# Fitting a nanobody to a DUF695 protein

How does a binder cover exposed aromatic and methionine side chains while satisfying the polar backbone that runs between them? This site on a DUF695 domain-containing protein from Gammaproteobacteria poses that problem.

Target sequence: MPKISISCSNPVKDIEATKLLHKSLGWAVGNASNMLAMGERGFFYTCQLYLNDHMEHDKNIRAIIDFFQSKEIPLTIIEIGDDEEWGSIDPSNLDDIKISEELMLNELNSSGDYSD

Starting nanobody: QLQLQESGPGLVKPSETLSLTCTVSGGPVKLFLIYWGWIRQPPGKGLEWIGHIGYDGLTLYNPSLENRVTISVDTSKNQFSLKLSSVTAADTAVYYCARSENGQGDYDHRGQGTLVTVSS

This is the structural model for those sequences.
């Protein structure tokens, strides 16, 4: 049951990205703008997959990837195991836990018959 | 093992600043993707999120309170704090400090809470 966190690889100032975070992910508008402006260190979506709320996370992750791809805005996606804690991660070593958008989508697609 | 303890005055006069400190033991306050927040529960009401400070120093506040709230961290004392200015009787509540691995208030640890009464 991997844990996932997503940021933009670079600082972003984009009204439509702010609206996505606000309307789809529940961020207050000013907070959404601040998270996007932080770039890679502004992780605006953090979840654990394959729990009771997996279908909501599946939907949100796909919506995030689709939107930012359409804008050609690179994402940073990091993954740790079920028995790991984010607080134990050294942020100078993020490259060791980064996954591509393709690998993220492949993981979601291979999880079987989740329908939404 | 992680423990959070609120401290500060239990009685605050109207128009003054409410000031609370949370002391964290069993782990450092500066950890990747760890957020330290304040929540409160007014008498007979549900929990209300006040705001939090993240590992990178970014503060995020409840929009209804943001003009009056300051959250800060002191890594040397392993503490974080809340200041709420211009208080009224509506700010009377039990105040809790809390930890989250999610910047949207999904708390996995919480202090015992401290009652703050706003009264003349």

All structures are computed, and each mutation's effect is inferred from the modelled interface, not measured. Numbering is sequential along each chain. Mutations are always in the nanobody, and each variant is built on and compared with the reference, the best design so far.

## The CDR2 edge

What does Y61→Q do, given that Y61 hydrogen-bonds to the target's N31 through its own backbone? Predicted affinity rises, and this variant becomes the reference. Glutamine keeps the same bond, so the contacts do not explain the gain.

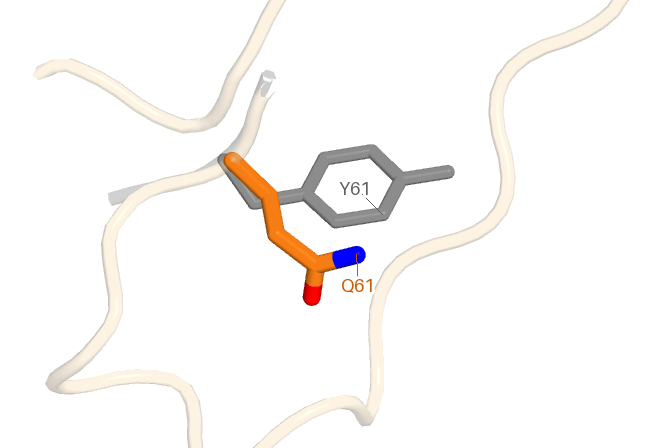
Y61→Q, with the old side chain gray and the new one orange; target residues, blue in other close-ups, are too distant to be drawn. Dashes in these pictures mark polar contacts in a single prediction; the text goes by what most predictions agree on, which may be fewer bonds.

In this reference, D56 lies against target M38. Does removing its charge with D56→N matter? The ranking barely moves, and the reference stays. Asparagine keeps M38, touches target R41 and bonds to its backbone, but the binder's L58 loses M38, perhaps offsetting the gain.

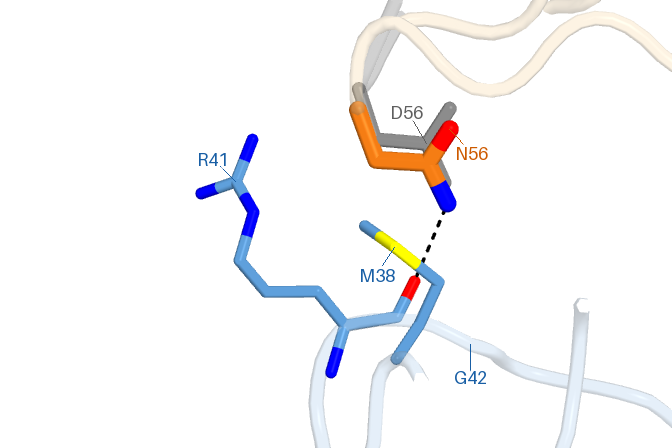
D56→N beside target M38, R41 and G42.

## CDR1 and the CDR2 leucines

L31 touches target G87, while F32 bonds backbone to backbone with G87 and nestles among target F43, I78, W86, I89, P91 and L94. How does L31→S + F32→I fare? It ranks lower. Serine bonds to the W86 and G87 backbone, while isoleucine shifts its backbone bond to I89 and no longer reaches I78 or W86. The binder's L60 also loses its contacts. Reduced packing may be the cost, though neither mutation is isolated.

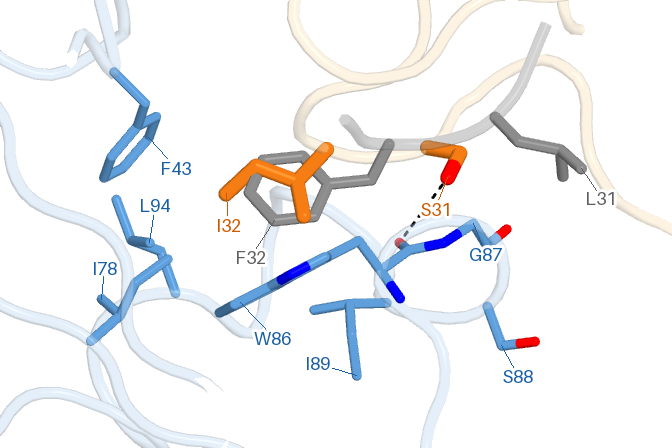
L31→S + F32→I among target F43, I78, W86, G87 and I89.

What about F32→N + L60→H, which replaces that same ring and a leucine resting on target W27, N31 and M35? Predicted affinity falls steeply, and the nanobody cannot be placed reliably. Putting polar groups on two largely nonpolar patches is a plausible cause.

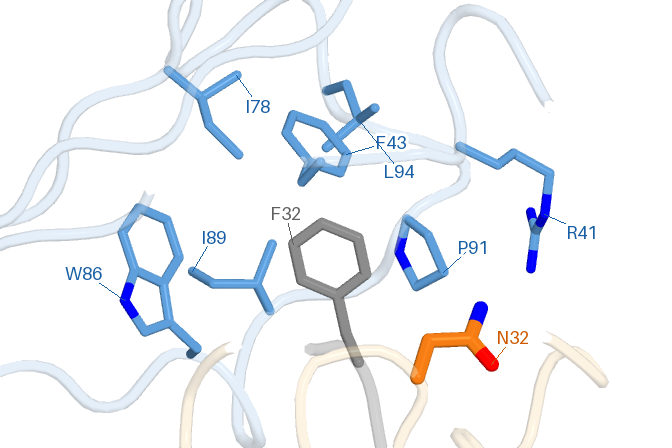
F32→N, overlaid on the reference pose, with target F43, I78, W86 and I89.

L33 meets target F43 and W86, and L58 meets target N34 and M38. What follows from L33→T + L58→D? The pair is expected to hurt badly, and no dependable complex emerges. Threonine may cover the rings poorly, and aspartate may bury a charge; either could be responsible.

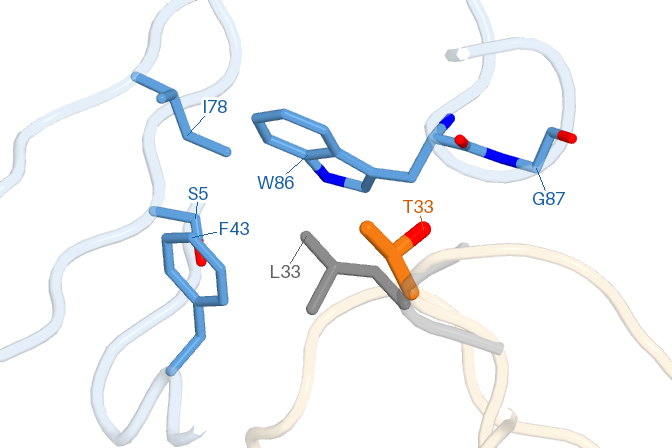
L33→T, overlaid on the reference pose, with target F43 and W86.

How does L33→M + D56→N compare, changing the residues against target F43 and W86 and against target M38? It is predicted to bind more tightly, and both mutations enter the reference. Methionine keeps both rings, while asparagine keeps M38 and bonds to the target's R41 backbone. Since D56→N alone changes little, methionine probably supplies the gain, perhaps by flexing to fit the rings.

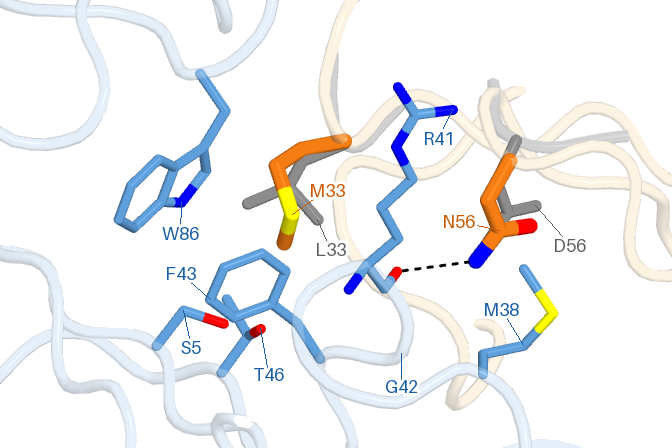
L33→M + D56→N with target M38, R41, F43 and W86.

## The target's aromatic patches

L60 and Q104 both touch target W27, and Q104 also bonds to the target's L25 backbone. What is the effect of L60→H + Q104→M? The variant ranks far lower, with no trustworthy binding geometry. Histidine adds polarity and methionine removes a hydrogen-bonding amide, but their effects cannot be separated.

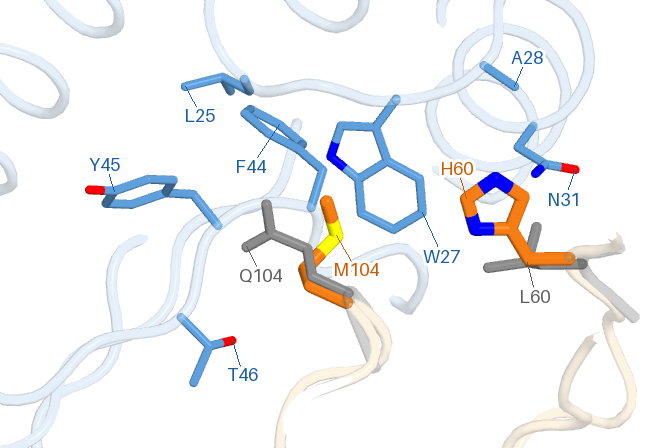
L60→H + Q104→M, overlaid on the reference pose, with target L25, W27 and N31.

F32 occupies its hydrophobic pocket, and N102 touches target T46. Where does F32→Y + N102→I rank? Far lower, and the nanobody's position becomes uncertain. The pocket may not accommodate a hydroxyl, although the isoleucine could also be at fault.

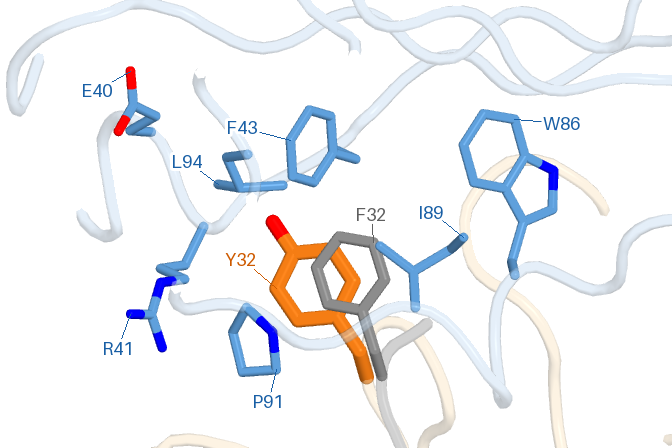
F32→Y among target F43, W86, I89, P91 and L94.

What happens with F32→W alone, in the same pocket? It is predicted to bind much more weakly. Tryptophan retains target I89, P91 and L94 but loses F43, I78 and W86, suggesting that the larger ring cannot seat itself as phenylalanine does.

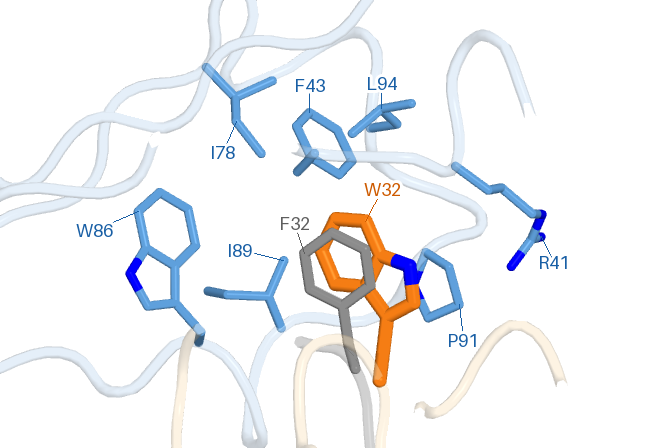
F32→W among target F43, I78, W86, I89 and P91.

## The rim around target R41

N56 touches target M38 and bonds to the R41 backbone. What does N56→F change? Predicted affinity holds about level, so asparagine stays. The ring leans on target R41 and P91. The binder's Y55 trades its R41 bond for contact with P91, and its E101 leaves target W86. Position 56 seems to accept quite different chemistries.

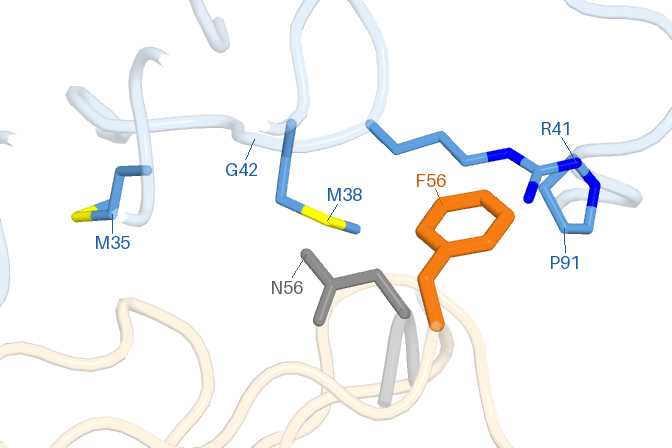
N56→F near target M38, R41 and P91.

## CDR3 and the neighboring loops

Q104 rests on target W27 and bonds to the L25 backbone. How does Q104→I fare? It is predicted to diminish binding sharply. Isoleucine keeps W27 but loses the bond, and the binder's N102 parts from target T46. This position probably needs a polar tip that can reach the target's backbone.

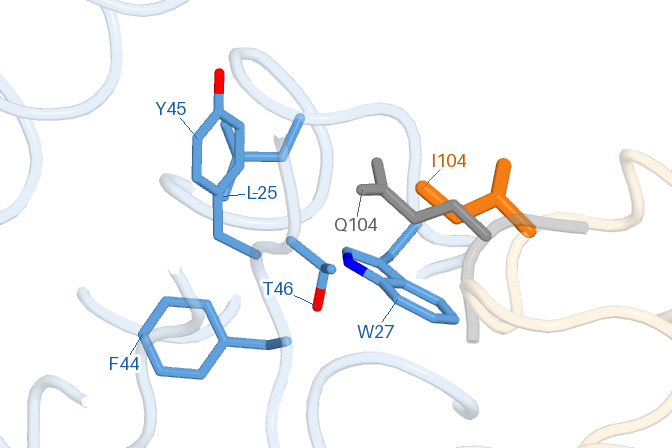
Q104→I with target L25, W27 and T46.

G103 only grazes target W27. What does G103→Y do? Predicted affinity falls. Tyrosine contacts target W27, F44 and Y45 and bonds to the F44 backbone, yet the binder's Y55 loses its hydrogen bond, and its E101 and N102 lose their packing. The bulky ring seems to gain contacts at its neighbors' expense.

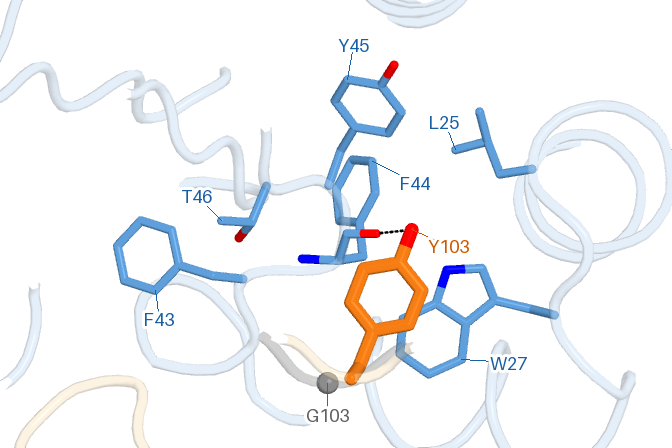
G103→Y with target W27, F44 and Y45.

M33 spans target F43 and W86. What comes of M33→A? The mutation is expected to hurt greatly, leaving no reliably modelled complex. A methyl group is probably too short to cover the rings that leucine and methionine both reach.

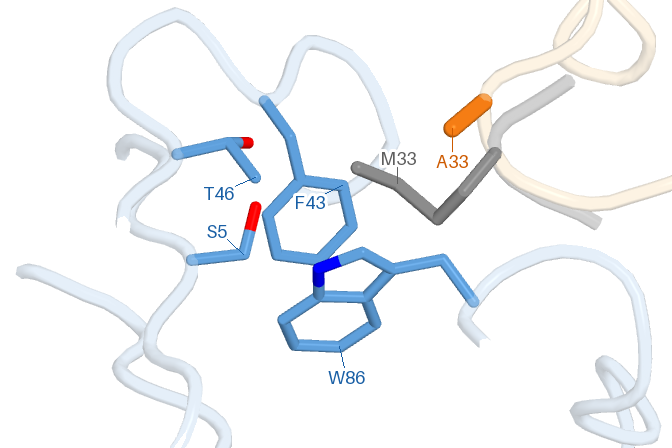
M33→A with target F43, T46 and W86.

And G103→A, at the glycine that skims target W27? This is predicted to boost binding, and alanine joins the reference. Its methyl meets target W27 and M35, while the binder's Q104 moves its hydrogen bond from the target's L25 backbone to that of T46, which it now also touches. A small addition apparently fills space without the disruption tyrosine causes.

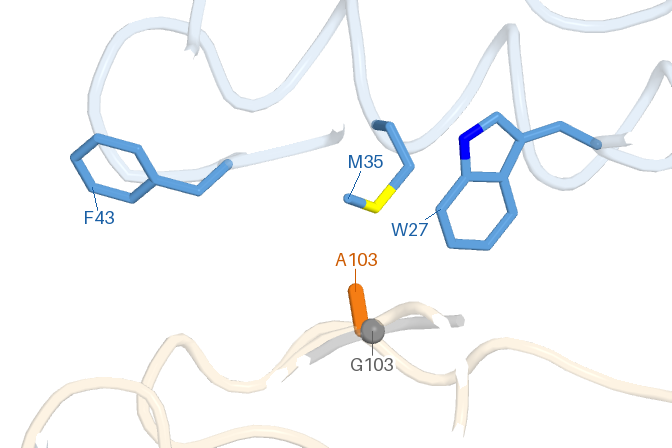
G103→A with target W27, M35 and F43.

I34 touches target G87, and E101 lies on target W86, near the like charge of E85. What does I34→H + E101→L bring? It ranks about the same, and the reference stands. Histidine only brushes G87, and leucine scarcely reaches target T46 and W86. T46 gains the binder's M33 as a packing partner but loses Q104. Looser packing may cancel any relief of repulsion.

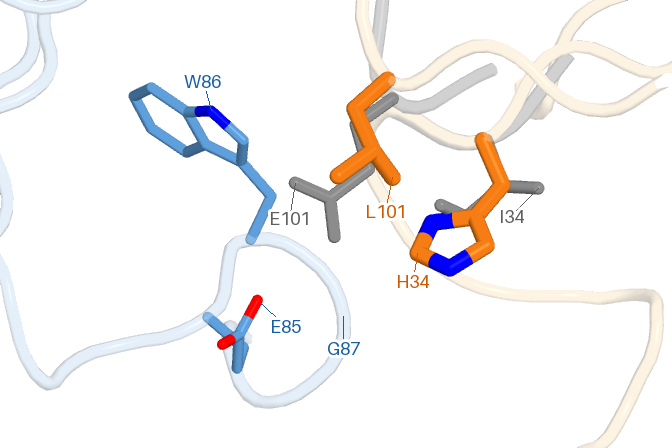
I34→H + E101→L with target E85, W86 and G87.

Y55 bonds to the target's R41 backbone, and A103 sits against target W27 and M35. How does Y55→F + A103→R compare? Predicted affinity falls a long way. Phenylalanine contacts target R41 and F43 without the bond. Arginine keeps alanine's partners and bonds to the F43 backbone, while Q104 loses its packing against target T46. The missing hydroxyl, arginine's bulk and charge, or both may be responsible.

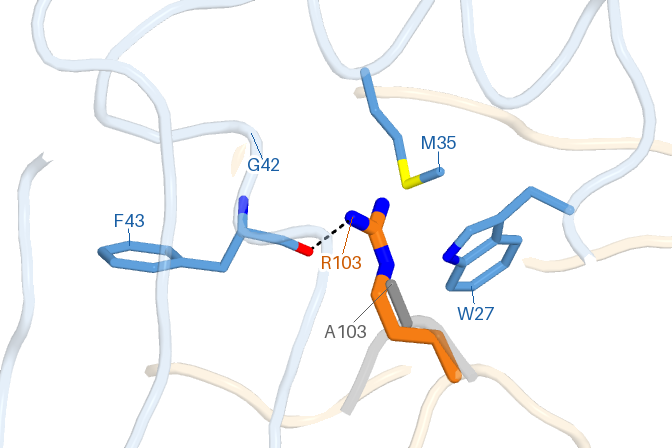
A103→R with target W27, M35, G42 and F43.

## The whole interface

The best design carries L33→M + D56→N + Y61→Q + G103→A. It ranks far higher than the start, and its interface is predicted with confidence.

Its sequence: QLQLQESGPGLVKPSETLSLTCTVSGGPVKLFMIYWGWIRQPPGKGLEWIGHIGYNGLTLQNPSLENRVTISVDTSKNQFSLKLSSVTAADTAVYYCARSENAQGDYDHRGQGTLVTVSS

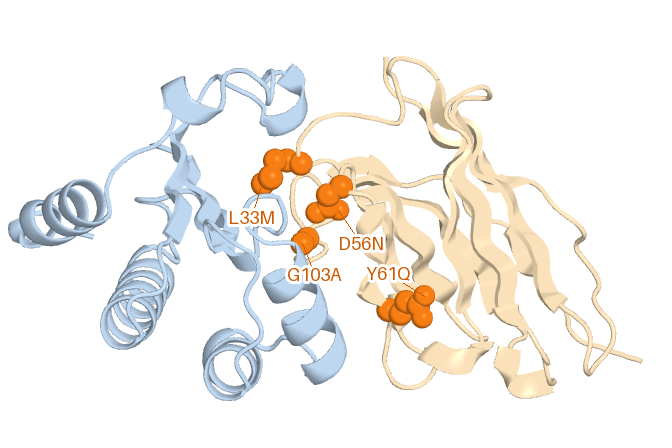
The final complex, with the target pale blue, the binder pale orange and side chains that differ from the start as orange spheres.

In CDR1, the predictions favor phenylalanine at 32 for the pocket lined by target F43, I78 and W86, and a long nonpolar side chain at 33, preferably methionine. In CDR3, they favor a small alanine at 103 against target W27 and M35, with glutamine at 104 to bond to the target's backbone. In CDR2, glutamine is preferred to tyrosine at 61 for unclear reasons, and 56 is tolerant. The binder's Y55, L58 and L60 are sensible to keep, though the evidence comes only from paired mutations.

The predictions argue against enlarging the ring at 32, shortening 33, placing bulk at 103 or removing the amide at 104. Polar replacements on the hydrophobic patches also look risky.